The target is the tumor necrosis factor receptor superfamily member 5-like protein from Cyprinodon.

Target sequence: METPTGKKHCNPCTICDEGSGLRLKIKCSRSSDTVCEALEGYFCTDVIEGSCAAAKKHSSCKPGQYISKKGTSLSDTECSECSRGTFSNGSLTLCQPHTQCKELNLQLVKEGTTSTDAECGEKNIYVAAAVGISVVLY

Starting minibinder: NREEIERRLRRDNRTINRLEIEIHQVRRMMEMVEQAENRSEEERREMMRELREELRMLEREYMRVLRRFIRDFLRLLAQ

The two are predicted to dock like this:
């Protein structure tokens, strides 16, 4: 901190405020100020003289979207929409294909959306036993 | 002892149905990863490695529950 009356006073070192998404990268020295970087889960939004001056949390993707590009210390998360026949709750890096109930010889109970999977019916115990015996013997 | 066997059968039937769906989902995801031209070869290999490990774990659990289910089903028929 400089005072109005003195030109020889040392400037106080910048503090990397973790509450603002910053952490220490390089300690302050006589010849250079503190260098901050974005904390894990944050990306830098303002760089001054090689130091991160401000950071924001990585965005989250919404249900029906997927993480098409993971956030870094320098860039935000990028989200993309799931295509028809696929879904994501927003936390996946790739959309999952809907379960094909017919391929499993199950009745379709509820169609999938871009945010939820399809729902299938269940096999009864006798059908499950017959199929299971075949699988074990195969 | 009949009621106990029947409870285990219903439980294991639900588990088997869930595992069949999970295995199907993993196999479908593997197909999508193989066709994901917008990802690097290294990224696809890493994703496939993880999916193959998950598939192996699911298949082991599926067979374990399935054998138990069949054993209990046969015991029920013998009564």
């Amino acid at each position: 901190m400089e005072t109005p009356t003195g030109k020889k006073h040392c400037n106080p070192c910048t503090i990397c405020d973790e509450g603002s998404g910053l952490r220490l990268k390089i300690k302050c020295s006589r010849s250079s100020d503190t260098v901050c970087e974005a904390l894990e889960g944050y990306f830098c939004t303002d760089v001054i003289e090689g130091s991160c001056a401000a950071a924001k949390k990585h965005s989250s993707c919404k249900p029906g979207q997927y993480i098409s590009k993971k956030g870094t210390s320098l860039s935000d998360t990028e989200c993309s929409e799931c295509s028809r026949g696929t879904f994501s709750n927003g936390s996946l890096t790739l959309c999952q294909p809907h379960t094909q109930c017919k391929e499993l010889n199950l009745q379709l109970v509820k169609e999938g959306t871009t945010s939820t999977d399809a729902e299938c019916g269940e096999k009864n115990i006798y059908v499950a036993a017959a199929v299971g015996i075949s699988v074990v013997l195969y | 002892n009949r009621e106990e066997i029947e409870r285990r059968l219903r439980r294991d039937n639900r588990t088997i149905n869930r595992l069949e769906i999970e295995i199907h989902q993993v196999r479908r995801m593997m197909e999508m990863v193989e066709q994901a031209e917008n990802r690097s070869e290294e990224e696809r290999r890493e994703m496939m490695r993880e999916l193959r490990e998950e598939l192996r774990m699911l298949e082991r659990e599926y067979m374990r529950v399935l054998r138990r289910f069949i054993r209990d089903f046969l015991r029920l028929l013998a009564q």

All structures and outcomes here are computed, not measured, with each mutation's effect inferred from a prediction of the complex.

## Trial 1: N13Q/H24Y

What does N13Q/H24Y do in the binder's first helix?

Result: Predicted binding is reduced, so the starting design stays. Q13 keeps the hydrogen bond to the target's K123 backbone but loses contact with I125. Y24 packs against target T99, Q100, E103 and L104, as histidine did, but no longer bonds to the Q100 backbone. Either loss could matter.

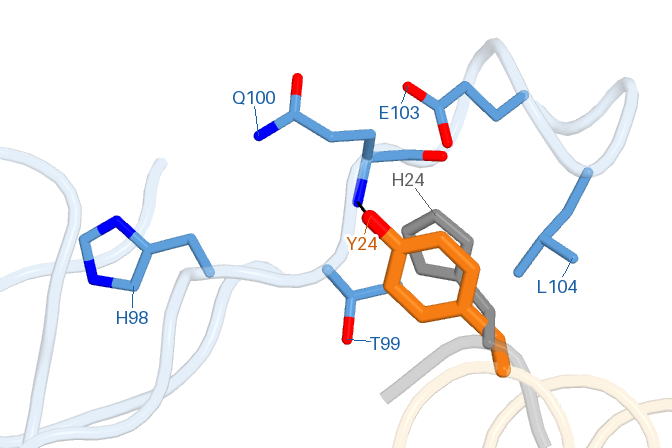
H24Y near target T99, Q100, E103 and L104, with the old side chain gray, the new one orange and target residues blue. Here and below, any dashes link polar atoms that lie close in one sampled model; some don't hold up in repeat predictions, and the text doesn't count them.

## Trial 2: R28Q

How does R28Q, further along that helix, fare?

Result: It ranks higher and becomes the best design so far. Arginine only rested against target P97. Glutamine keeps that contact and adds a hydrogen bond to the H98 backbone, suggesting that its shorter, neutral side chain suits this loop.

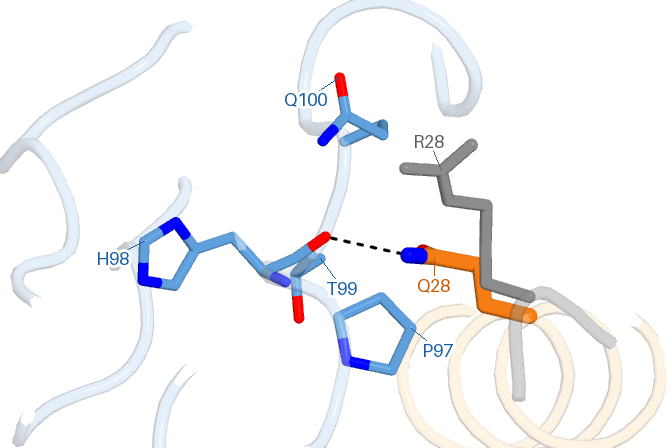
R28Q beside target P97 and H98.

## Trial 3: N13Q/E20D

What happens with N13Q/E20D, both in helix 1?

Result: Predicted affinity is far lower, and the pair is dropped. Previously both residues held target K123, N13 through its backbone and E20 through a salt bridge. The shorter aspartate might not reach the lysine, but the complex is too uncertain to read new contacts or blame either mutation.

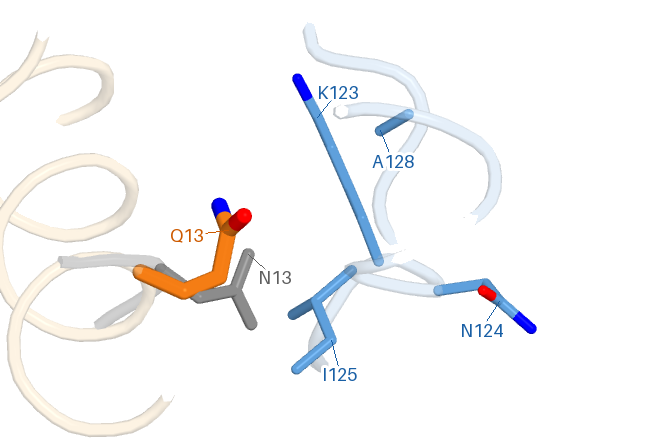
N13Q near target K123 and I125.

## Trial 4: M29V/F69W

What about M29V/F69W, one mutation in each helix?

Result: The calculation strongly disfavors the pair. V29 still touches target L94 and Q96, while W69 keeps I125 and A129 but loses A128. Binder N13 and N17 also lose their hydrogen bonds to target K123. The bulkier ring may shift the binder, though its effect cannot be separated from the valine's.

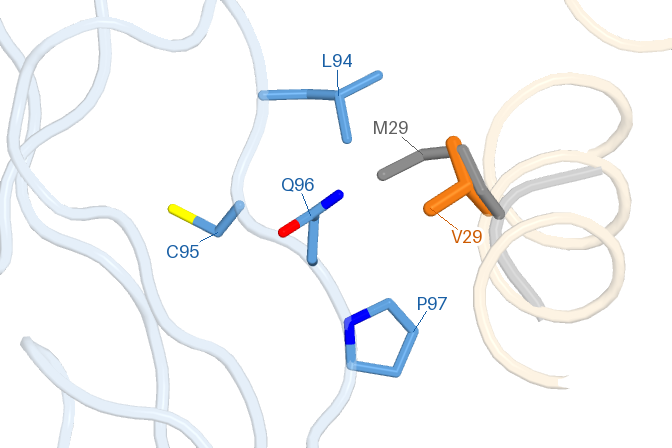
M29V beside target L94 and Q96.

## Trial 5: M29Q

How does M29Q do by itself?

Result: Predicted binding is reduced. Glutamine retains the contact with target Q96 but gives up L94. A polar amide is probably a poorer partner for leucine than methionine's flexible, hydrophobic chain.

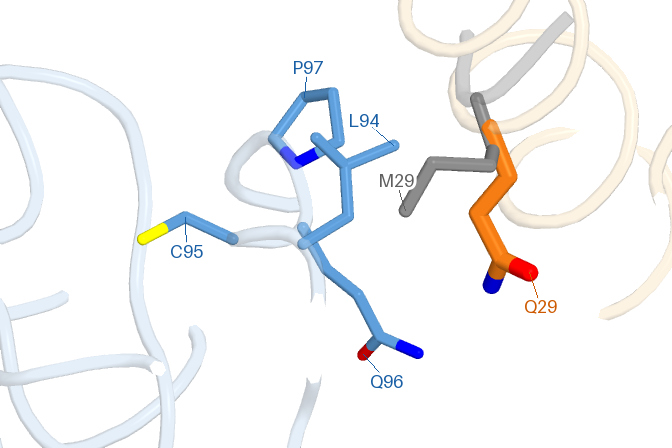
M29Q beside target L94 and Q96.

## Trial 6: M32A

What does M32A do late in helix 1?

Result: Predicted binding is improved, and the mutation is kept. Alanine still touches target P97. In the binder's loop, A36 now meets target L94, and R39 gains hydrogen bonds to the backbones of I67 and S68. Removing bulk seems to let this end of the binder settle closer.

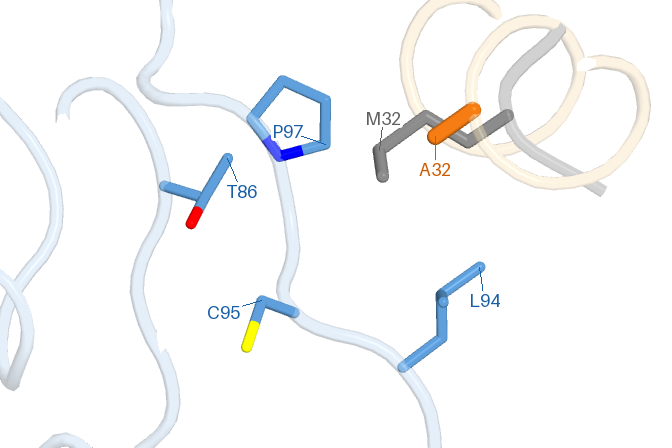
M32A near target L94 and P97.

## Trial 7: A32I

And A32I at the same position?

Result: The design ranks lower, so alanine stays. Isoleucine also touches target P97, but the A36 contact and R39 hydrogen bonds just gained disappear, although R39 now leans on target L94. Like methionine, isoleucine may hold the binder's loop away.

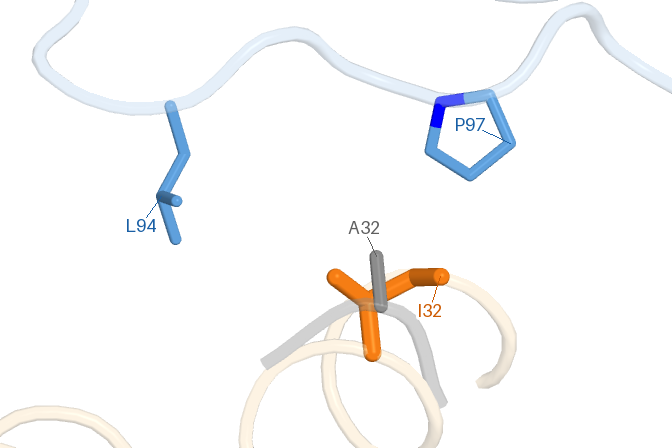
A32I near target L94 and P97.

## Trial 8: M29Y/A36G

What comes of M29Y in helix 1 with A36G in the loop?

Result: Predicted affinity is much lower. Y29 keeps target L94 and Q96, but G36, lacking a side chain, loses L94, as does binder M47. R39 also lets go of target I67 and S68. Crowding by tyrosine or loosening by glycine could be responsible.

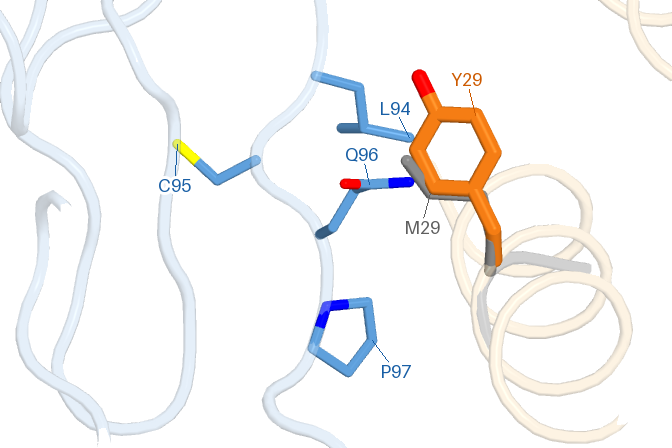
M29Y beside target L94 and Q96.

## Trial 9: R39K/L66M

How does R39K in the loop combine with L66M in helix 2?

Result: The pair is favored by the calculation, and both are carried forward. Of arginine's hydrogen bonds to the backbones of target I67, S68 and T93, lysine keeps only the last. M66 retains target G132 but loses V135 and V136. Binder N17 gains packing with target K123, yet the contacts do not readily explain the improvement, and neither mutation can claim it alone.

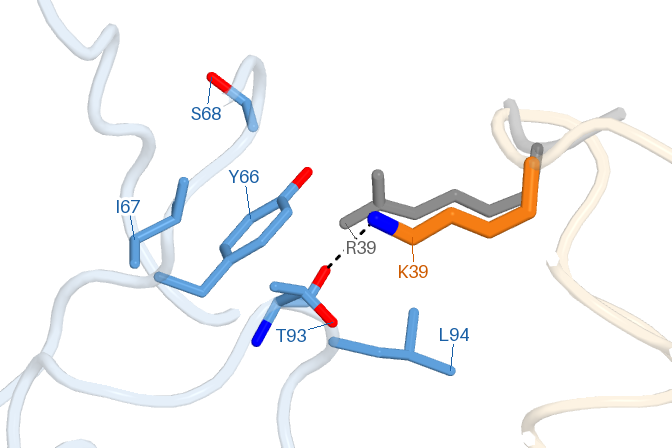
R39K near target I67, S68 and T93.

## Trial 10: V26A

Does V26A in helix 1 make a difference?

Result: Predicted binding is essentially unchanged, and valine stays. Neither side chain makes lasting contact with the target, which probably explains the indifference.

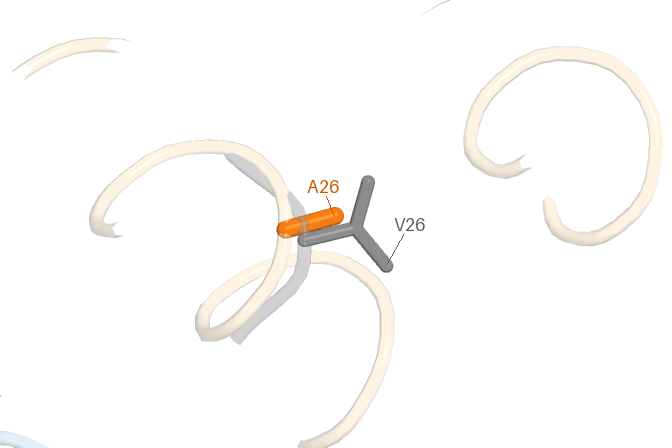
V26A, with no target residue close enough to draw.

## Trial 11: R10Y

What does R10Y do early in helix 1?

Result: It ranks about level with the best design so far and is not adopted. Arginine only grazed target I125, whereas tyrosine packs against it. This extra hydrophobic contact at the edge apparently adds little.

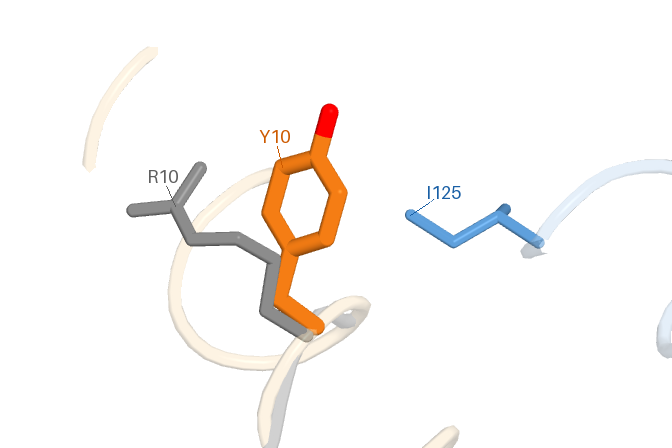
R10Y beside target I125.

## Trial 12: M29E/R67A

What follows from M29E together with R67A in helix 2?

Result: Predicted binding is sharply reduced. E29 forms a hydrogen bond with target Q96 but loses L94, while A67 gives up only a faint contact with target V136. Given M29Q, a charge beside the leucine is the likelier cause, though this pair cannot prove it.

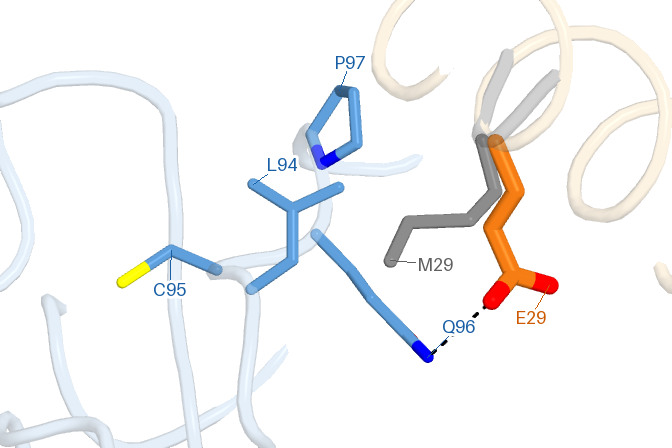
M29E beside target L94 and Q96.

## Trial 13: N17M

How does N17M in helix 1 compare?

Result: Predicted affinity is lower. Asparagine packed against target E122 and K123 and bonded to the K123 backbone. Methionine lies against G121 and E122 with no such bond, suggesting that packing alone does not replace a polar link here.

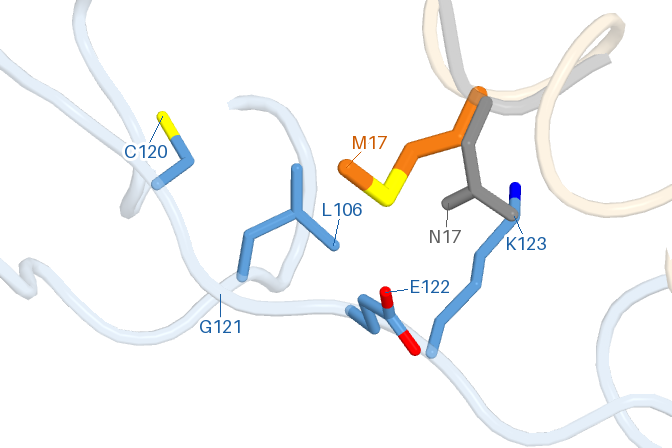
N17M near target G121, E122 and K123.

## Trial 14: Q28N/Y62R

What is the effect of Q28N with Y62R in helix 2?

Result: The design ranks far lower. N28, one carbon shorter, still touches target P97 but misses the H98 backbone. R62 loses tyrosine's light contact with the target's hydrophobic V131 and V135, and binder N17 releases target K123. The missing H98 bond fits trial 2, but either mutation may contribute.

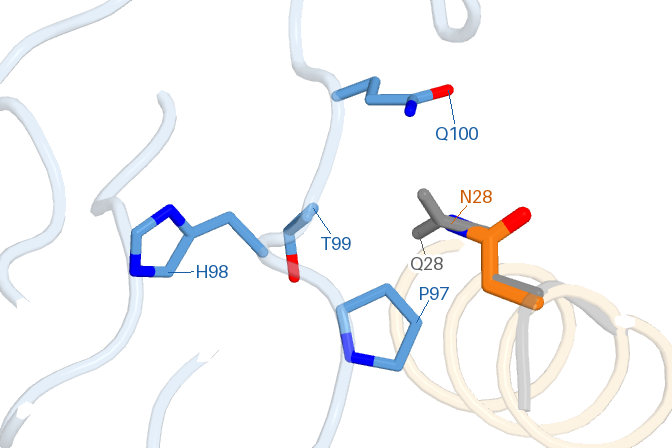
Q28N beside target P97 and H98.

## Trial 15: N17H

What happens with N17H?

Result: Predicted binding holds about steady, and asparagine stays. Histidine loses target K123, as methionine did, but bonds to the C120 backbone and packs against C120 and E122. One backbone hydrogen bond appears able to stand in for another.

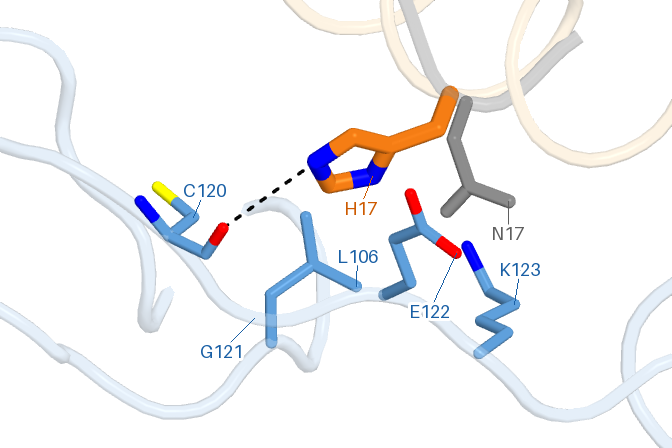
N17H near target C120, E122 and K123.

## Trial 16: I70V

How does I70V in helix 2 fare?

Result: The calculation shows no clear preference, so isoleucine remains. The smaller valine keeps target G132 and I133 and loses A129, while binder R67 picks up target V136. The lost contact seems dispensable.

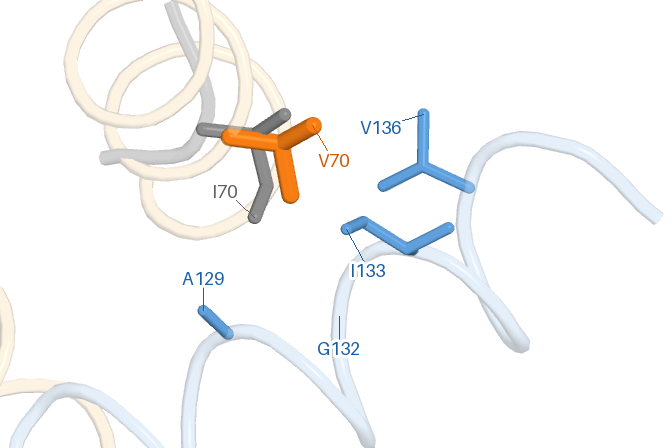
I70V facing target A129, G132 and I133.

## Trial 17: I70Q

And I70Q at that position?

Result: Predicted affinity is about the same, and the mutation is not kept. Glutamine retains target G132, trades I133 for V136 and bonds to the A129 backbone. That bond may offset the loss of hydrophobic packing.

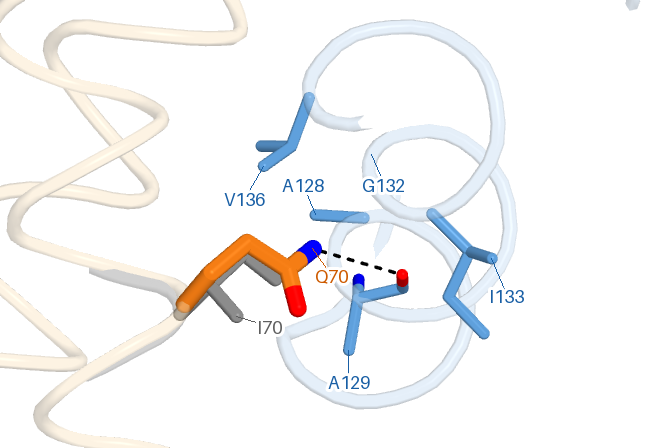
I70Q facing target A129, G132, I133 and V136.

## What this target wants

The best design overall carries R28Q/M32A/R39K/L66M and ranks far above the start.

Final sequence: NREEIERRLRRDNRTINRLEIEIHQVRQMMEAVEQAENKSEEERREMMRELREELRMLEREYMRVMRRFIRDFLRLLAQ

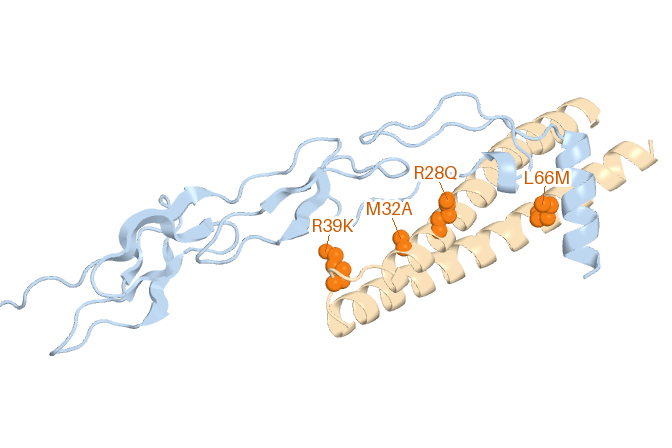
The final complex, with the target pale blue, the binder pale orange and the mutated side chains as orange spheres.

Along helix 1, the predictions favor polar side chains that reach the target's loop backbone: glutamine at binder position 28 for target H98, and asparagine or histidine at 17. The best design also retains N13 and E20 at target K123, H24 at Q100, and Q25 bonding to T99 and D117, although none was changed alone.

Around target L94 and P97, they favor methionine at binder position 29 and a small alanine at 32, with A36 and M47 also touching L94. K39, which bonds to the target's T93 backbone, is favored as a pair with M66.

Helix 2 lays M63, M66, F69, I70 and F73 against the target's hydrophobic helix running from I125 to V135. Position 70 accepts valine or glutamine, and the substitutions at 10 and 26 make little predicted difference.

The predictions disfavor a polar residue at 29, bulk at 32 and methionine at 17. Shortening E20 or Q28, enlarging F69 and placing glycine at 36 also call for caution, though each was seen only alongside another mutation.